# Changing a minibinder for ribonuclease P protein, variant by variant

The target is the ribonuclease P protein component from Microbacteriaceae.

Target sequence: MLDRAHRLALPTDFRRIIRRGTKQTSSLVVAYAAPSDRGLSRFGMVTSKAVGNAPTRNRVRRQLRAIAWEVKDNYSADFVIRALPAAAQSSWEELHTDVLRAIRTLGEQLQ

Starting binder: QYFYFDEEAERRFEVAVRIYRNAKRRSNGELTDEEEETIFGIRDYFADKGLLEAFLEAAERFYLQ

Predicted structure:
Amino acid sequence: MLDRAHRLALPTDFRRIIRRGTKQTSSLVVAYAAPSDRGLSRFGMVTSKAVGNAPTRNRVRRQLRAIAWEVKDNYSADFVIRALPAAAQSSWEELHTDVLRAIRTLGEQLQ
Amino acid sequence: QYFYFDEEAERRFEVAVRIYRNAKRRSNGELTDEEEETIFGIRDYFADKGLLEAFLEAAERFYLQ
């Protein structure tokens, strides 16, 4: 489980990353990243009703957090991951591969 | 920046502001797990309406006061 130290919570953080960060877009997600101000990576997730109903959005969020947990120590960057509607209909393997690729691309751009 | 929310959106926004302000006073902005789940749902609501950036901007203004 992605622990609290690796989770974005505040509107100031989400706004900074979305407005000033770099962006990668795929068919499943839009990912944003900005340099960390804490010396470790933090992750925030966004869904919407376009992704699905509440159980579906909660499932997608949990999947994204599990992926973030796998790479929480690989970079020192803050990430916001926005799920697109197709994320709810993708297999775990498709979502996992796609999101890891986006995080890697953004993390390497900030190094 | 000024923006307008309908009544339903305004109620959710007020809940979010209350959570953020309480967290600022109590723990310099650290949310509990319950508070985070509530904020996630509120952010999700505004994202669904195409108002995510408007929500974040307004919430930031109140949080920094």

Every structure and outcome here is a computer model's prediction, and none has been measured in a lab.

## The loop and its neighboring helices

What do D33Y, A47Y and Y63F do to the starting binder, our first template? Its Asp33 forms salt bridges with target Arg4 and Arg7, Ala47 grazes target Val46, Thr47, Ser48 and Arg82, and Tyr63 rests on target Leu10.

Prediction: Binding is much weaker, with no reliable pose. Lost charge pairing or crowding at position 47 could be responsible.

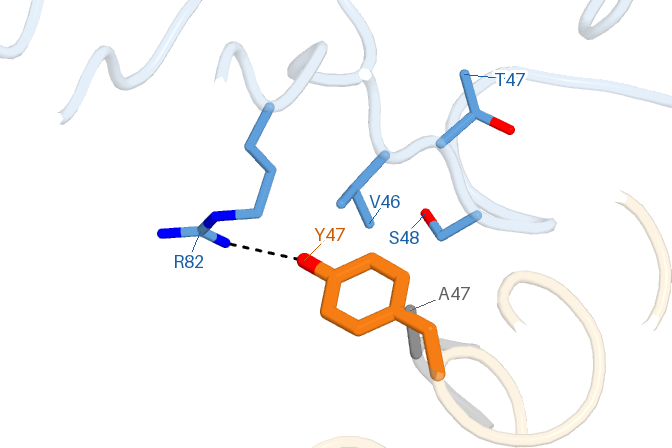
A47Y beside target Val46, Thr47, Ser48 and Arg82, with the old side chain gray, the new one orange and the target's residues blue. The close-ups each come from a single predicted structure, whose polar contacts are dashed; a bond that most other predictions lack is treated as absent in the text.

How does the loop take G29R and L31F? Binder Gly29 brushes target Leu10, and Leu31 lies against target Ala9.

Prediction: The variant binds far more weakly, and its placement is uncertain. The loop may need glycine's flexibility or lack room for larger side chains.

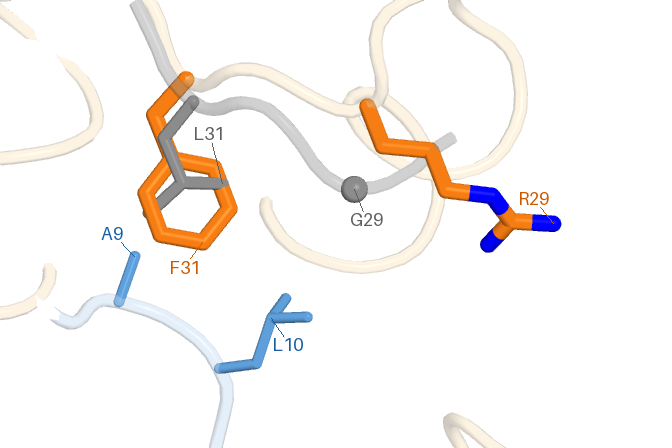
G29R and L31F near target Ala9 and Leu10.

What about E30R with Y45F? Binder Glu30 makes a salt bridge with target Arg4, while Tyr45 has no lasting contact.

Prediction: Binding is about as tight as before. The new Arg30 still touches Arg4 and Phe45 stays off the target, so that salt bridge appears dispensable.

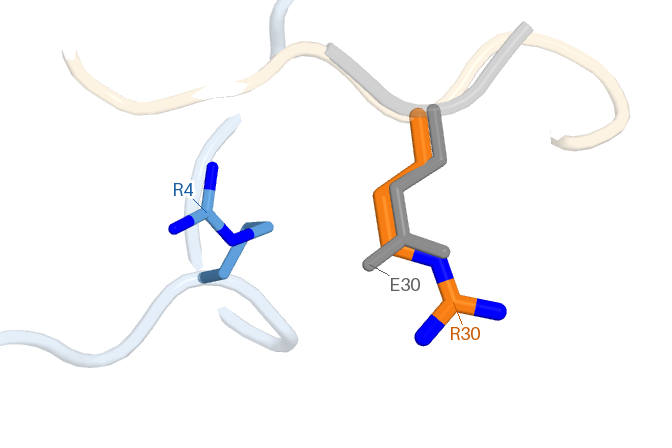
E30R beside target Arg4.

What happens with Y20F, which removes the hydroxyl from a binder ring lying on target Leu10 and Pro11?

Prediction: It binds more weakly. Phe20 keeps both contacts, while binder Glu57 loses its salt bridge to target Arg15. The hydroxyl seems useful, though the contacts do not show why.

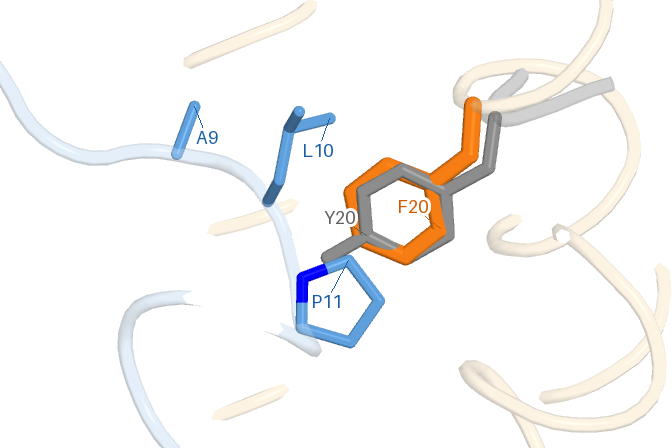
Y20F beside target Ala9, Leu10 and Pro11.

What does A47F do, placing a ring where the binder's alanine only skims target Val46, Thr47, Ser48 and Arg82?

Prediction: Binding weakens. Phe47 presses against target Ser48 and Arg82, and the distant salt bridge from binder Glu30 to Arg4 disappears. A bulky ring may nudge the binder out of position.

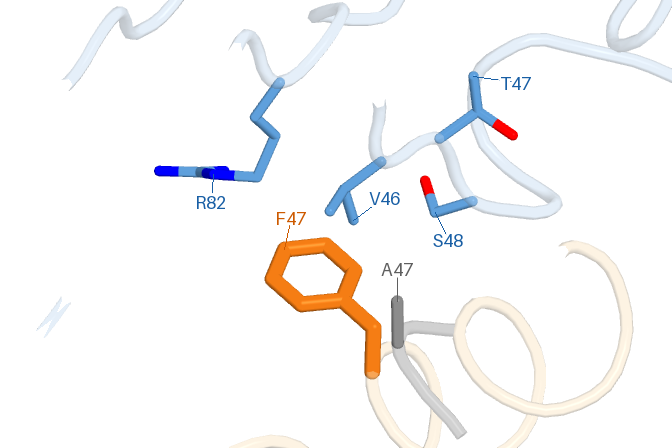
A47F among target Val46, Thr47, Ser48 and Arg82.

How do Y20W, S27E and R43L fare together? Binder Tyr20 covers target Leu10 and Pro11, and Ser27 has no regular partner. Arg43 touches target Phe14 and hydrogen-bonds to the target's Met45 backbone.

Prediction: This variant binds more weakly and has no dependable pose. An oversized ring or the missing hydrogen bond might contribute.

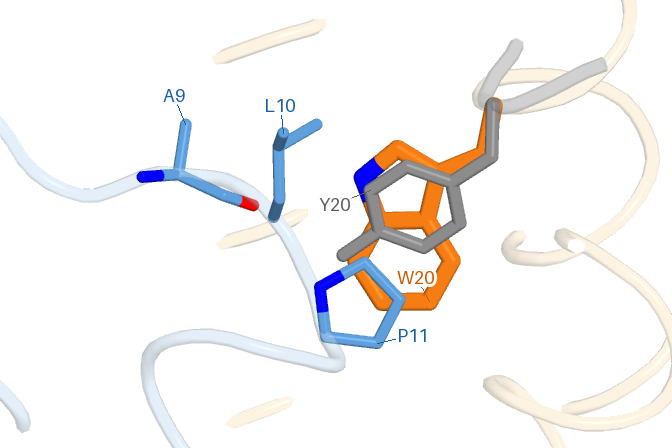
Y20W near target Ala9, Leu10 and Pro11.

## The target's arginines

What if E30L and E36F replace two acids? Binder Glu30 pairs with target Arg4, and Glu36 with target Arg7 and Arg65.

Prediction: There is little difference in binding. Leu30 leans on Arg4, and Phe36 contacts Arg7, Ala9 and Arg65. Packing against arginine's long side chain may offset the lost salt bridges.

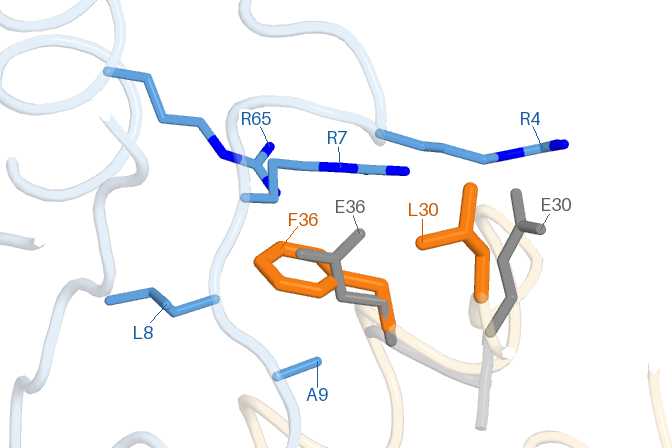
E30L and E36F near target Arg4, Arg7, Leu8, Ala9 and Arg65.

And E30L with T32V and E60K? Binder Glu30 pairs with target Arg4, Thr32 has no stable contact, and Glu60 touches target Thr12 while pairing with Arg15.

Prediction: Binding becomes much weaker, with no trustworthy pose. E30L was just tolerated, so suspicion falls on the others, especially a positive lysine facing Arg15.

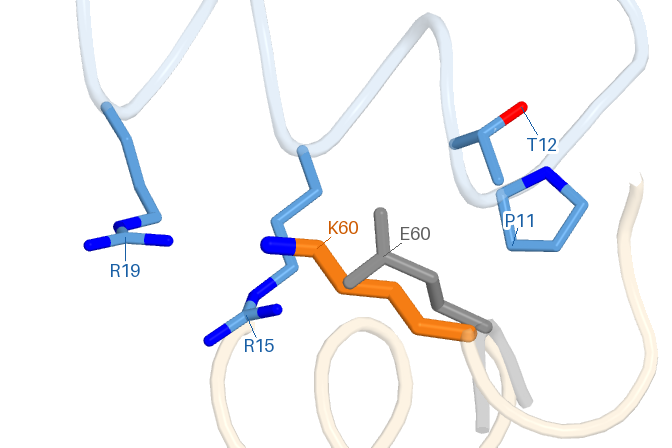
E60K, overlaid on the template's pose, near target Pro11, Thr12, Arg15 and Arg19.

## Helix 2 and the target's backbone

What comes of D48S, which shortens a binder side chain resting on target Lys49?

Prediction: The variant binds much more tightly and becomes the template. The serine touches target Ser48 and Lys49 and hydrogen-bonds to the Lys49 backbone. Aspartate made no salt bridge here, and a smaller polar group probably fits closer to the main chain.

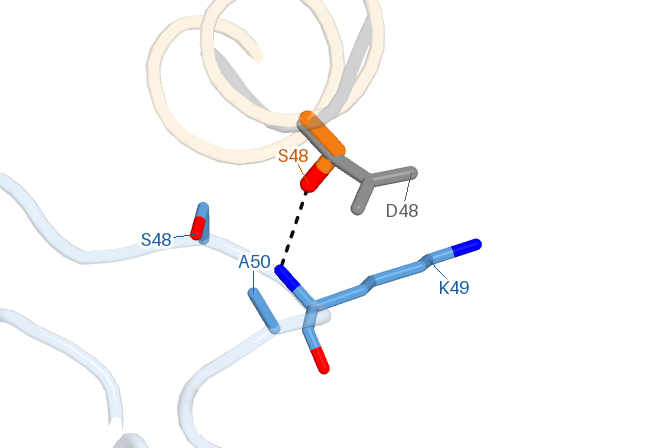
D48S beside target Ser48, Lys49 and Ala50.

What follows from E30R, F40E and S48D? Binder Glu30 pairs with target Arg4, Phe40 lies on target Arg61, and Ser48 bonds to the target's Lys49 backbone.

Prediction: The combination binds more weakly. Glu40 pairs with target Arg61 and Arg65, but binder Glu36 and Glu37 lose their bridges to them, and Arg30 has no steady partner. Asp48 lacks serine's backbone bond, a plausible cause.

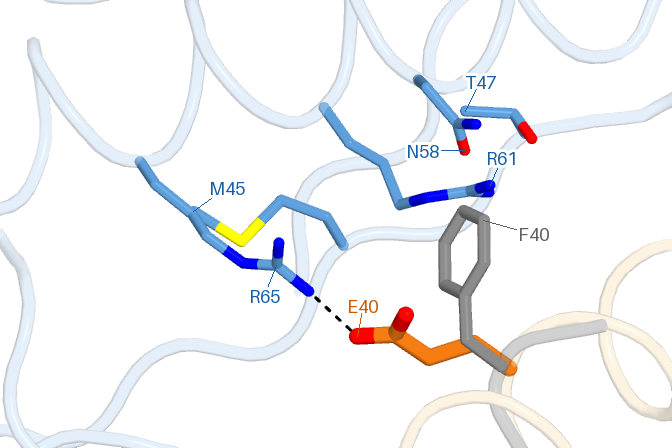
F40E near target Met45, Thr47, Asn58, Arg61 and Arg65.

What does R43M do alone? The binder's arginine touches target Phe14 and bonds to the target's Met45 backbone.

Prediction: Binding is weaker. Met43 keeps the Phe14 contact but cannot make the hydrogen bond, and binder Leu52 comes away from target Val46. In this template, that bond may help seat the helix.

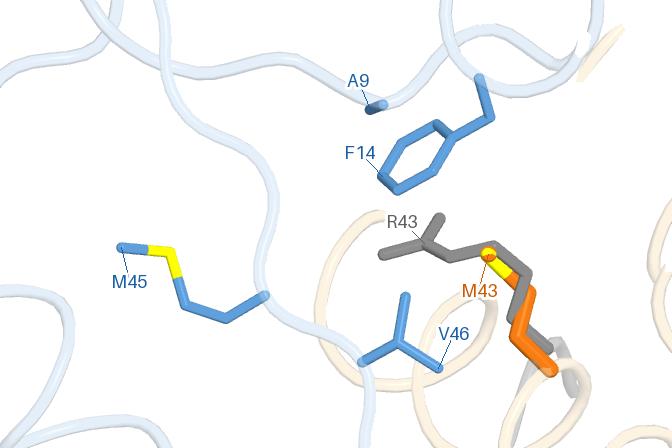
R43M beside target Ala9, Phe14, Met45 and Val46.

What if N28D accompanies R43M? Binder Asn28 has no consistent contact, while Arg43 meets target Phe14 and the Met45 backbone.

Prediction: The pair binds far more weakly than the template. The contacts match those of R43M alone, so the extra penalty points to N28D without explaining it.

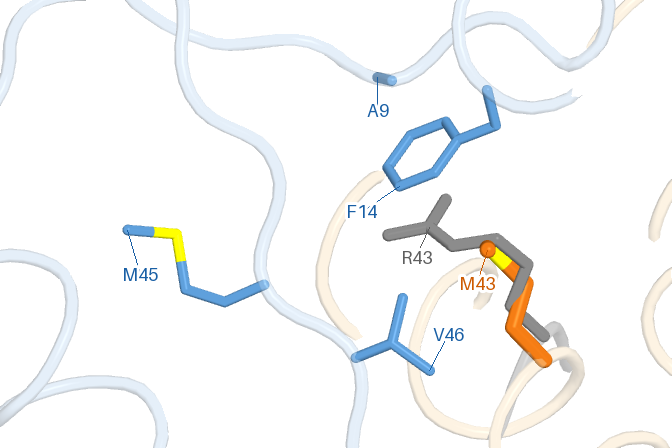
R43M, in the variant carrying N28D, near target Ala9, Phe14, Met45 and Val46.

How do E30R and F40E behave with the binder's Ser48 in place? Glu30 pairs with target Arg4, and Phe40 rests on target Arg61.

Prediction: Binding stays roughly level. Arg30 touches Arg4, Glu40 pairs with target Arg65 and binder Asp44 with Arg61, while Glu36 and Glu37 give up those partners. The salt bridges seem merely to change hands. The earlier, weaker version differed only by S48D, which supports serine there.

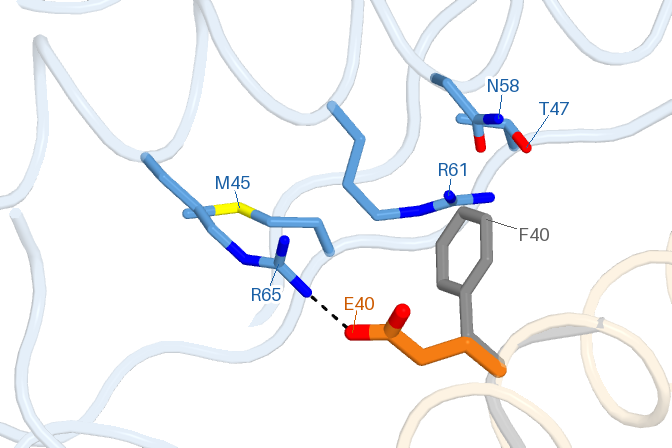
F40E among target Met45, Thr47, Asn58, Arg61 and Arg65.

What is the effect of D33L, R43K and A47K? Binder Asp33 bridges target Arg4 and Arg7, Arg43 meets target Phe14 and Met45, and Ala47 sits lightly by target Val46, Thr47, Ser48 and Arg82.

Prediction: Much weaker binding results, with no clear pose. Removing an acid and adding a positive charge probably suits this basic surface poorly.

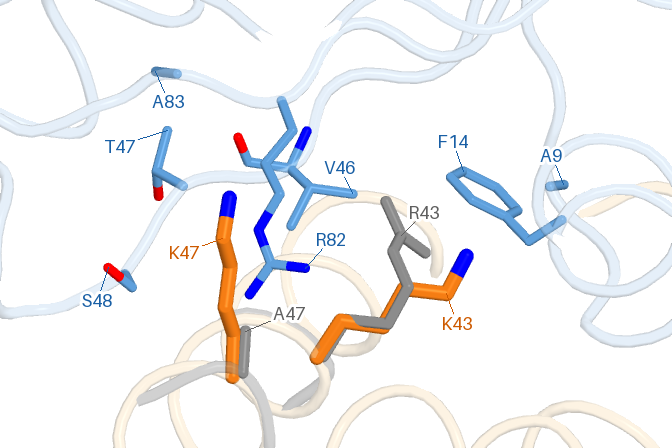
R43K and A47K, overlaid on the template's pose, near target Ala9, Phe14, Val46, Thr47, Ser48, Arg82 and Ala83.

What about F40E with R21K and F62A? Binder Phe40 lies on target Arg61, and neither Arg21 nor Phe62 holds a target contact.

Prediction: This variant binds more tightly and takes over as the template. Glu40 bridges target Arg61 and Arg65, displacing binder Glu37 and Glu36 from them. Binder Tyr20 and Asp44 gain bonds to the target backbone at Ala9 and Thr47, while Arg43 loses its bond to Met45. Lys21 and Ala62 remain off the target, but no change can be credited alone.

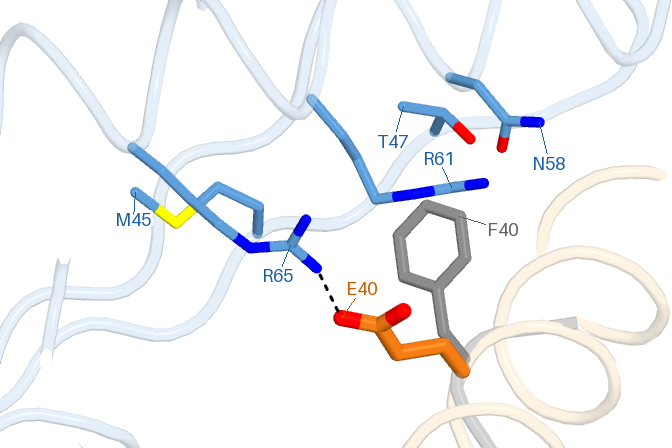
F40E facing target Met45, Thr47, Asn58, Arg61 and Arg65.

How does this template respond to E30R and R43M? Binder Glu30 pairs with target Arg4, and Arg43 now touches only target Phe14.

Prediction: Binding tightens, and both changes are kept. Arg30 and Met43 still touch Arg4 and Phe14. Binder Glu53 reaches target Ile18, Glu40 packs against Arg61, and Tyr20 loses its backbone bond. With arginine's hydrogen bond already gone, methionine may offer Phe14 a nonpolar partner at little cost, although E30R could also contribute.

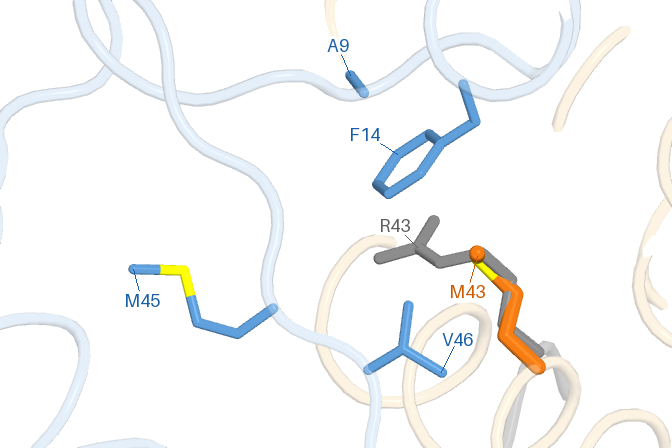
R43M against target Ala9, Phe14, Met45 and Val46.

## The whole interface

That last variant is the best overall. It carries R21K, E30R, F40E, R43M, D48S and F62A, has a confidently modelled interface, and is predicted to bind much more tightly than the starting binder.

Final binder: QYFYFDEEAERRFEVAVRIYKNAKRRSNGRLTDEEEETIEGIMDYFASKGLLEAFLEAAERAYLQ

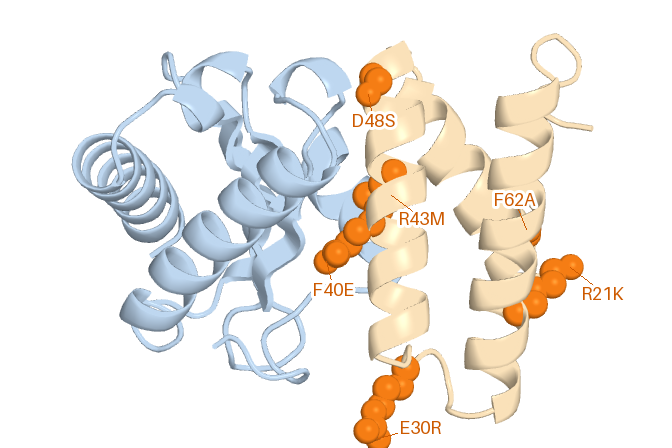
The final complex, with the target pale blue, the binder pale orange and side chains that differ from the start as orange spheres.

The predictions favor acids facing the target's arginines: binder Asp33 and Glu36 at Arg7, Asp33 also at Arg4, Glu40 and Asp44 around Arg57, Arg61 and Arg65, and Glu57 and Glu60 at Arg15. Positions 30 and 36 appear tolerant of other chemistry.

Nonpolar packing carries the rest, with binder Tyr20, Leu31, Leu56, Ala59 and Tyr63 covering target Ala9, Leu10, Pro11 and Phe14, and Leu52 on Val46. The clearest preference is for a small, polar serine at binder position 48, bonding to the target's Lys49 backbone. Position 43 favors arginine while it reaches the Met45 backbone, and accepts methionine in a setting where it does not.

The models discourage bulk at binder position 47, replacing Tyr20, and aspartate at 28 or 48. On evidence from combined changes only, they also disfavor removing Asp33, enlarging loop positions 29 and 31, and putting lysine at 60.